# Side-chain swaps in a nanobody against a DUF2203 protein

The target is a DUF2203 domain-containing protein from a Gemmatimonadota bacterium.

Target sequence: MEPTHQPFTPASASRTLPLVSRIVLEAIELKREWRAAIHRFELLQVEADTGAESAAAREARRDAEGLAGRIDGCLEELAQVGCRMRDLERGLVEFPAELEGRPVLLSWQVGESEVAHWYEREDGPTERRPLDDLFALWGS

Starting nanobody binder, numbered sequentially along the chain: EVQLVESGGGLVQAGGSLRLFCAASGFTLSFYSMAWLRQAPGKRREWVALIKSDGSTDYADSVKDRFTISRDNAKNTVSLQMNSLKPEDTAIYFCARSFFMSYTLWGQGTQVTVSS

All structures and binding outcomes described here are computed predictions, not laboratory measurements.

## Trial 1: Y32V

Q: Is Y32V predicted to make this nanobody a weaker binder of the target?

A: Yes, far weaker. Tyr32, in the binder's CDR1 loop, rests against Trp34 on a target helix. With valine there, the nanobody cannot be placed reliably on the target. The short, branched side chain is probably a poor substitute for a broad aromatic ring. The starting design remains the incumbent, the best design so far and the base for the next swap.

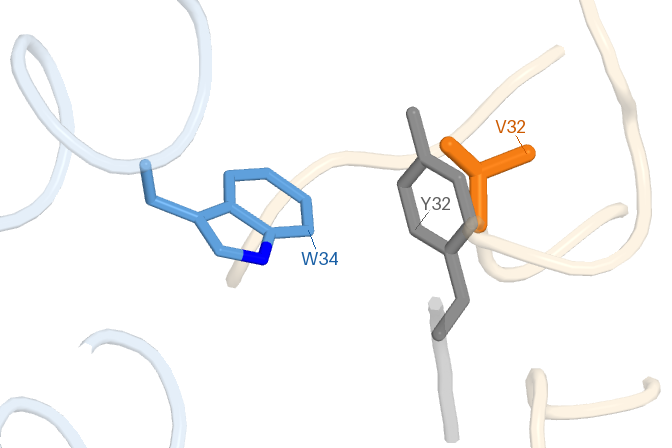
Y32V beside target Trp34, with the old side chain in gray, the new one in orange and the target in blue. In every panel, a dashed line is a polar contact in that particular model; only those that persist from model to model count as bonds in the text.

## Trial 2: F99S

Q: Assuming the F99S variant were built, would it beat the incumbent at binding the target?

A: Most likely yes, according to the prediction. In the binder's CDR3, Phe99 lies against target Lys31, Trp34 and Leu88. Serine keeps the Trp34 contact and hydrogen-bonds to Lys31, while binder Phe100 also gains contact with that lysine. A small polar residue may suit the lysine's charged tip and leave more room for the neighboring ring. F99S is carried forward.

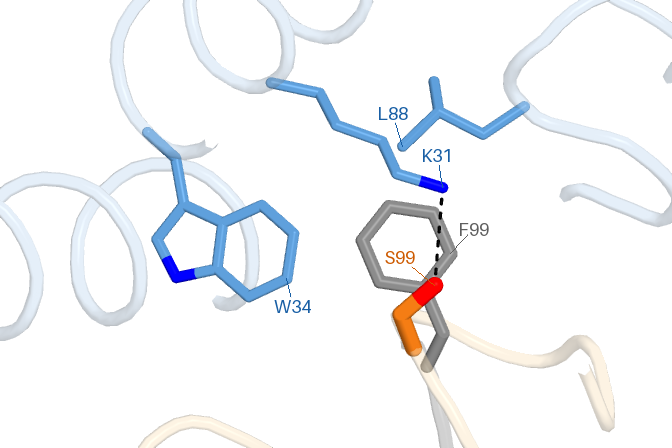
F99S with target Lys31, Trp34 and Leu88.

## Trial 3: F100V

Q: What's the predicted binding outcome of F100V?

A: A large reduction. In the incumbent, CDR3 residue Phe100 nestles among target Lys31, Trp34, Ala68, Ile71 and Leu88, a mostly hydrophobic patch formed by helices. The valine variant yields no trustworthy binding arrangement. Valine is hydrophobic too, but presumably too small to span the patch.

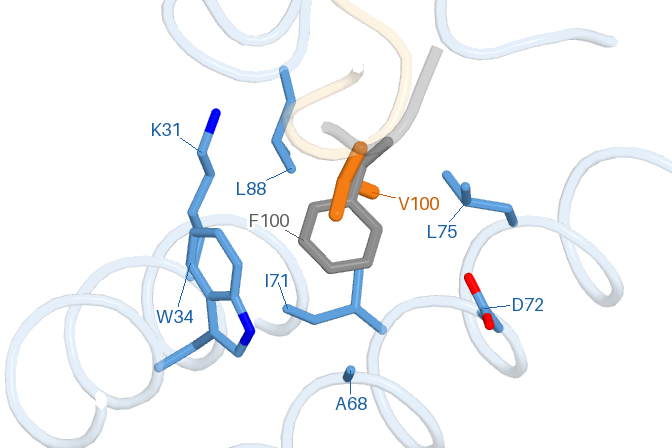
F100V among target residues including Trp34, Ala68, Ile71 and Leu88.

## Trial 4: S102G

Q: Does S102G weaken the nanobody's modelled binding?

A: Yes, greatly. Ser102 in CDR3 only grazes target Arg86 and Asp87, and glycine makes no lasting contact, yet the whole binder shifts. Hydrogen bonds from binder Thr28 to target Glu42 and from binder Ser99 to target Lys31 disappear. Binder Ser30, Phe100 and Met101 gain contacts with target Glu65, Asp72 and Met85, respectively. Glycine's backbone freedom may unsettle the loop at this position.

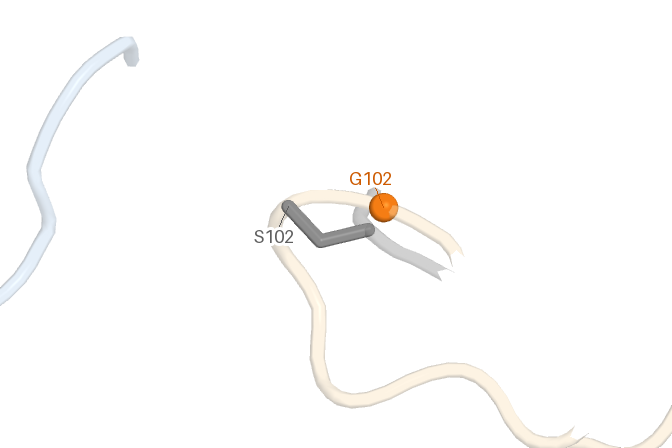
S102G with the old binder laid onto the new pose and no target residue near enough to draw.

## Trial 5: F100L

Q: If the F100L variant were made, would it bind better than the incumbent?

A: Probably not; it is predicted to fall far short. Binder Phe100 reaches from target Lys31 and Trp34 across to Ala68, Ile71 and Leu88, whereas the leucine variant finds no dependable placement. Even a sizeable aliphatic side chain seems unable to replace the flat ring, which suggests that shape matters alongside hydrophobicity.

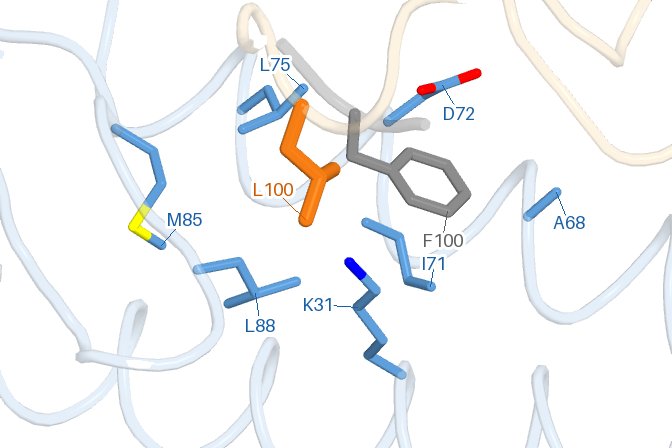
F100L with target residues including Lys31, Ala68, Ile71 and Leu88.

## Trial 6: F31L

Q: What does F31L do to computed binding?

A: It reduces it sharply. Phe31 in CDR1 sits against target Ile38, Phe41, Arg61 and Ala64. Leucine retains all but Ala64, the binder changes position, and its Ser99 loses touch with target Trp34. The phenyl ring probably fills this helical surface more completely and helps hold the nanobody's orientation.

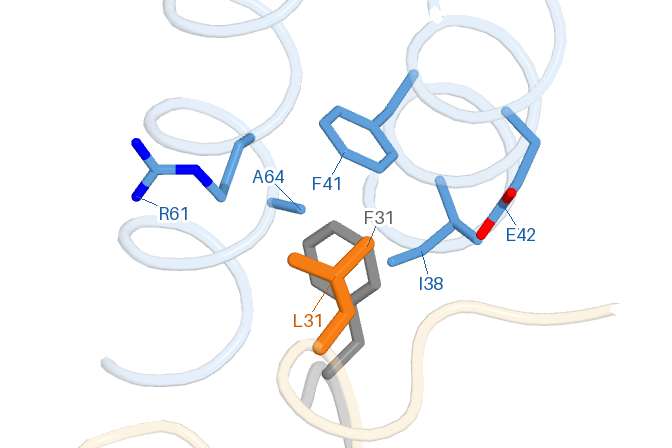
F31L with target Ile38, Phe41, Glu42, Arg61 and Ala64.

## Trial 7: F31Y

Q: Is the nanobody expected to bind more weakly with F31Y?

A: Yes, much more weakly. The fit of binder Phe31 against target Ile38, Phe41, Arg61 and Ala64 gives way to a complex too uncertain to interpret. Tyrosine adds only a hydroxyl, so an aromatic ring alone is not enough. The site may lack either room or a hydrogen-bond partner for that polar tip.

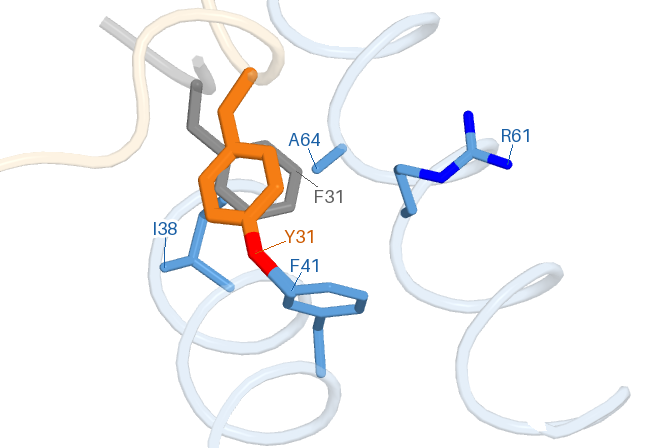
F31Y with target Ile38, Phe41, Arg61 and Ala64.

## Trial 8: S102R

Q: Would a nanobody built with S102R outdo the incumbent at binding?

A: Probably not; they are predicted to be about even. Serine's faint contact with target Arg86 and Asp87 goes, and arginine finds no regular partner. Binder Ser30 and Phe31 gain contacts with target Glu65, and Phe31 adds a backbone hydrogen bond to target Trp34. Meanwhile, binder Thr28 loses its hydrogen bonds to target Glu42, and binder Ser99 leaves Trp34. These gains and losses may cancel, and the swap is not kept.

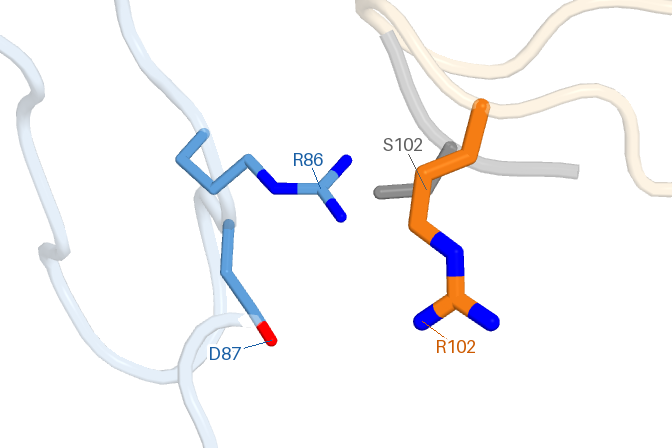
S102R near target Arg86 and Asp87.

## Trial 9: S102W

Q: What's the modelled binding outcome of S102W?

A: No meaningful shift. Where binder Ser102 skims target Arg86 and Asp87, tryptophan leans on target Met85 and Leu88. However, binder Ser99 loses its hydrogen bond to target Lys31 and its contact with target Trp34, perhaps offsetting the new hydrophobic packing. Position 102 appears to accept bulk without profiting from it, so the incumbent stands.

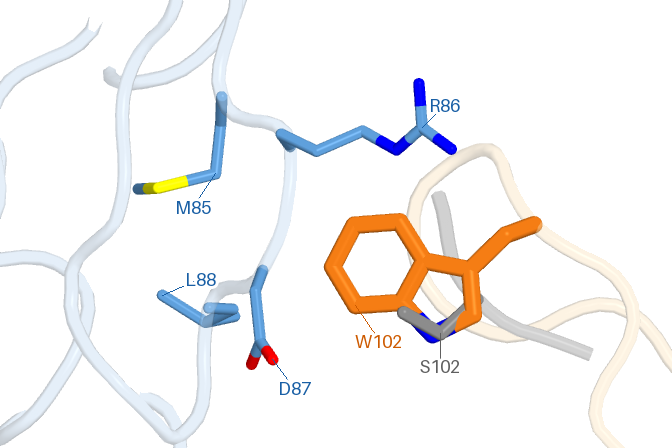
S102W with target Met85, Arg86, Asp87 and Leu88.

## Trial 10: Y32V

Q: With Ser99 now in the binder, does Y32V make predicted binding weaker?

A: Yes, far weaker, as in the starting design. This time the complex can be interpreted: binder Val32 touches target Trp34, as tyrosine does, but binder Ser99 loses its contacts with target Lys31 and Trp34. Merely reaching the tryptophan seems insufficient. The tyrosine ring may offer more surface and also support nearby CDR3.

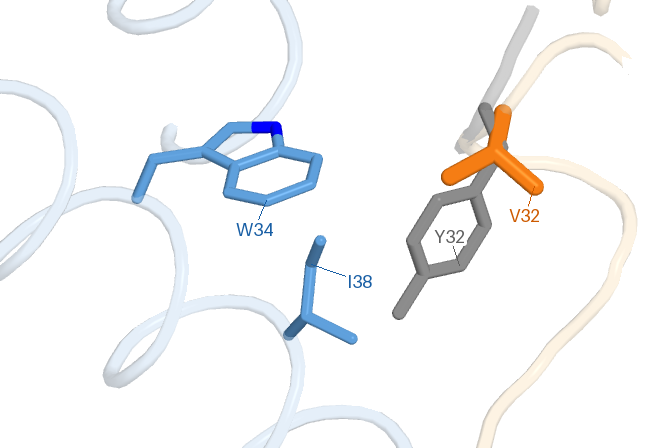
Y32V with target Trp34 and Ile38.

## Trial 11: F100G

Q: Supposing the F100G variant were produced, would it bind more tightly than the incumbent?

A: Probably not; its computed binding is far poorer. Glycine removes the entire side chain that the binder sets against target Lys31, Trp34, Ala68, Ile71 and Leu88, and no convincing complex emerges. Lost packing is the simplest inference, since valine and leucine also fare badly without glycine's added flexibility.

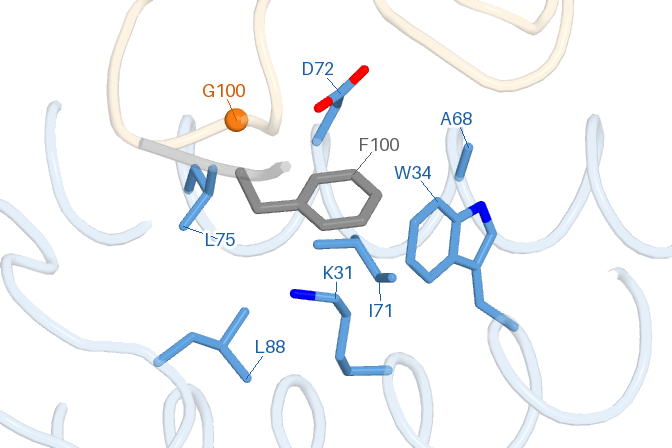
F100G with target residues including Lys31, Trp34, Ile71 and Leu88.

## Trial 12: D58N

Q: How does D58N affect expected binding?

A: It makes little difference. Asp58, in the binder's CDR2, has no persistent contact with the target, and neither does asparagine. Removing a negative charge while keeping nearly the same shape plausibly matters little away from the contact surface. The incumbent keeps its aspartate.

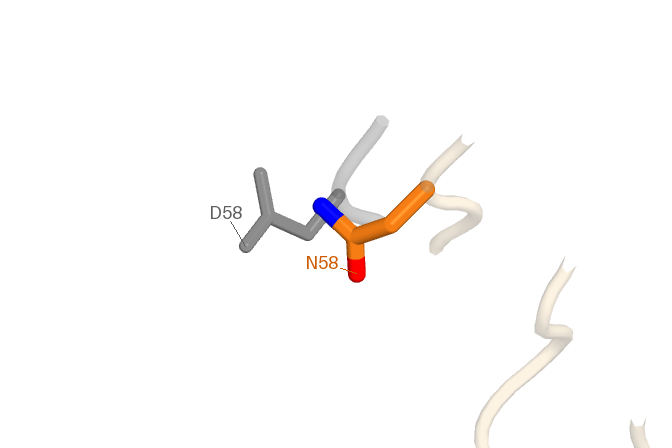
D58N, with no target residue close enough to be shown.

## Trial 13: F31Y/F100A

Q: Is F31Y/F100A predicted to make the nanobody a weaker binder?

A: Yes, by a wide margin. The swaps alter both the CDR1 ring that meets target Ile38 and Phe41 and the CDR3 ring that meets target Trp34 and Ile71, and the variant has no reliable docking position. F31Y is already very damaging alone, so the alanine's share cannot be separated, although the other swaps at binder position 100 suggest it is harmful too.

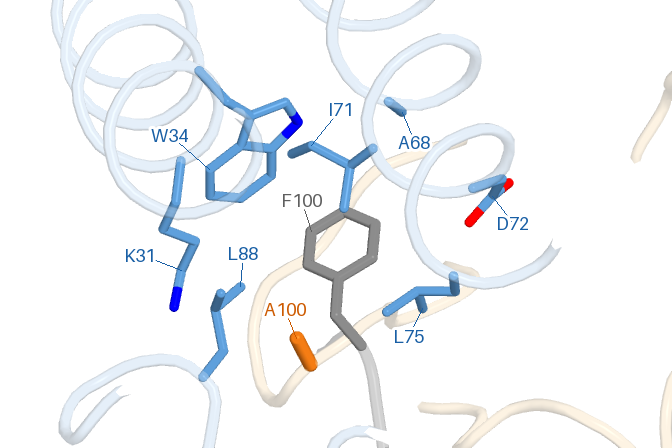
The F100A swap with target residues including Trp34, Ala68, Ile71 and Leu88.

## Trial 14: F31Q

Q: Assuming the F31Q variant were built, would it beat the incumbent at binding?

A: Probably not; the prediction puts it far behind. Binder Phe31 covers target Ile38, Phe41, Arg61 and Ala64, but with glutamine the nanobody's placement becomes uncertain. A flexible polar amide is likely a poor match for this largely nonpolar surface. Together with leucine and tyrosine, it points to a need for both the shape and the nonpolar character of phenylalanine.

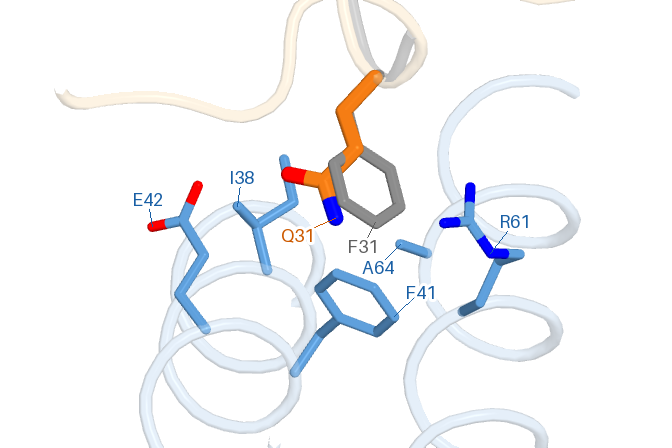
F31Q laid onto the earlier design's pose, with target Ile38, Phe41, Glu42, Arg61 and Ala64.

## Trial 15: F100R

Q: What's the computed binding outcome of F100R?

A: A steep reduction. Like the binder's phenylalanine, arginine lies against target Lys31, Trp34 and Ala68. It adds a hydrogen bond to the Ala68 backbone and a salt bridge with target Asp72, but gives up target Ile71 and Leu88. Binder Ser99 gains a backbone hydrogen bond to Lys31 and loses contact with Trp34. The new polar bonds apparently cannot repay the loss of the ring's hydrophobic fit.

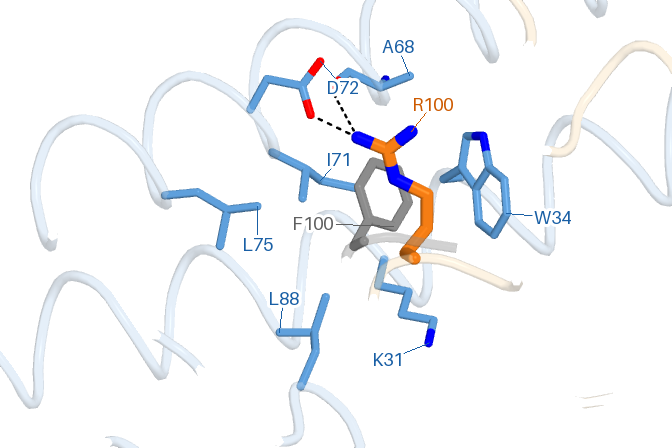
F100R with target residues including Ala68, Ile71, Asp72 and Leu88.

## Trial 16: S102T

Q: Does S102T make the nanobody a weaker binder in the prediction?

A: No, it is predicted to be a stronger one. Like serine, binder Thr102 only brushes target Arg86 and Asp87, and it adds a light touch on target Leu88. So small a contact change does not really explain the gain. Threonine's branched side chain may steady CDR3, which would fit the poor result with glycine and the neutral results with arginine and tryptophan. S102T joins F99S in the incumbent.

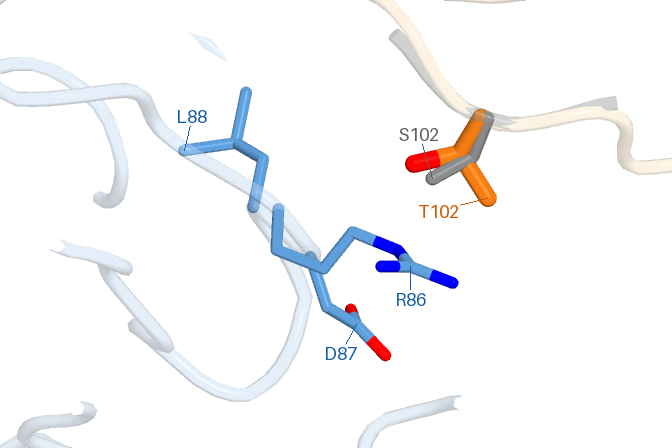
S102T with target Arg86, Asp87 and Leu88.

## Trial 17: S53R/M101G

Q: If the S53R/M101G variant were made, would it surpass the incumbent at binding?

A: Most likely yes, as modelled binding improves. In CDR2, Ser53 has no consistent target partner, while Arg53 forms a salt bridge with target Asp72. In CDR3, Met101 lightly touches target Leu75 and Arg86, and Gly101 is similarly marginal beside target Arg84 and Arg86. The charge pair may help, as may shedding a long, little-used side chain, but neither swap is tried alone, so neither can take the credit. Both are carried forward.

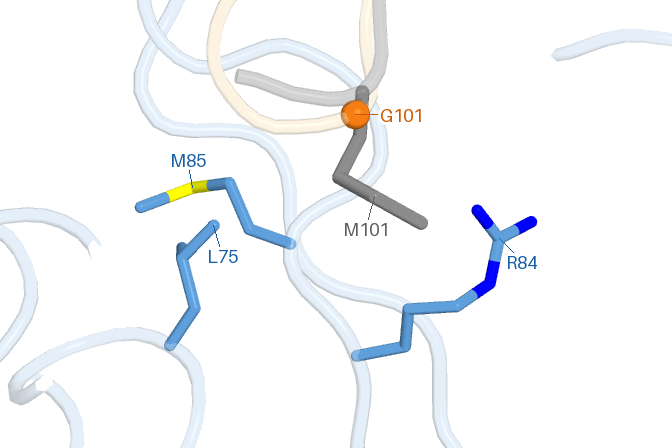
The M101G swap with target Leu75, Arg84 and Met85.

## Trial 18: S33E

Q: What's the expected effect of S33E on binding?

A: No appreciable change. Ser33 in CDR1 makes no stable target contact, and glutamate brings a negative charge close to the likewise negative target Asp72. Binder framework residue Arg44 loses its packing and hydrogen bond with target Glu122, and binder Thr102 loses the hydrogen bond it makes to the target's Arg86 backbone in the incumbent. These changes look unfavorable and do not explain the even result. The swap is not kept.

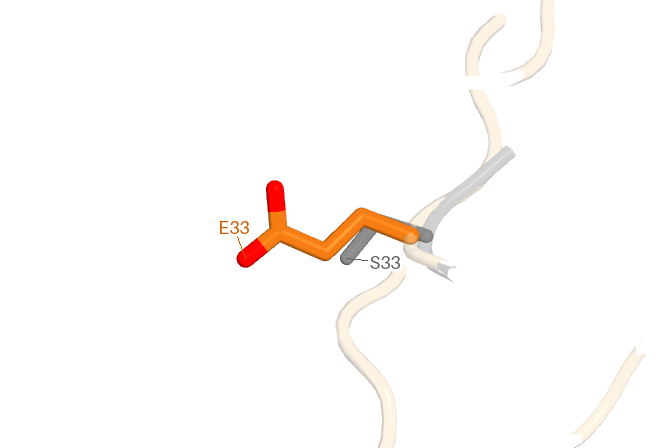
S33E, with no target residue near enough to appear.

## What the target wants from a binder

The best design overall carries S53R/F99S/M101G/S102T. Its interface is modelled with confidence, and it is predicted to bind far better than the starting nanobody.

Final sequence: EVQLVESGGGLVQAGGSLRLFCAASGFTLSFYSMAWLRQAPGKRREWVALIKRDGSTDYADSVKDRFTISRDNAKNTVSLQMNSLKPEDTAIYFCARSSFGTYTLWGQGTQVTVSS

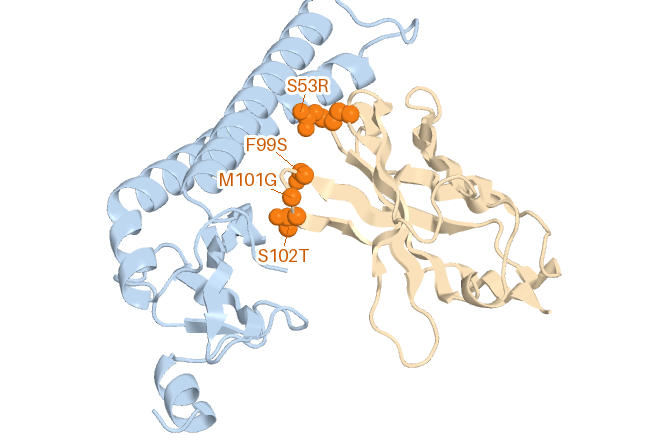
The whole final complex, with the target in pale blue, the binder in pale orange and the side chains that differ from the start as orange spheres.

The predictions favor an aromatic core on the binder, set against the target's helices. Binder Phe31 covers target Ile38, Phe41, Arg61 and Ala64, binder Tyr32 meets target Trp34, and binder Phe100 fills the patch formed by target Lys31, Trp34, Ala68, Ile71 and Leu88. Every replacement tried at these positions greatly weakens predicted binding.

Around Phe100, the predictions favor small binder residues: serine at 99, threonine at 102, and glycine at 101, the last assessed only together with arginine at 53. Polar contacts surround the core. Binder Thr28 hydrogen-bonds to target Glu42, binder Ser30 does so to target Arg61, and binder Arg53 pairs with target Asp72. Binder Arg44 and Thr102 bond to the target backbone at Glu122 and Arg86, respectively. Several of these links can be lost with little predicted cost, so they seem secondary to the rings.

The predictions argue against shrinking the core aromatics, adding a polar group at binder position 31, trading Phe100 for a salt bridge, or placing glycine at binder position 102. They favor keeping the rings intact and adjusting the residues around them.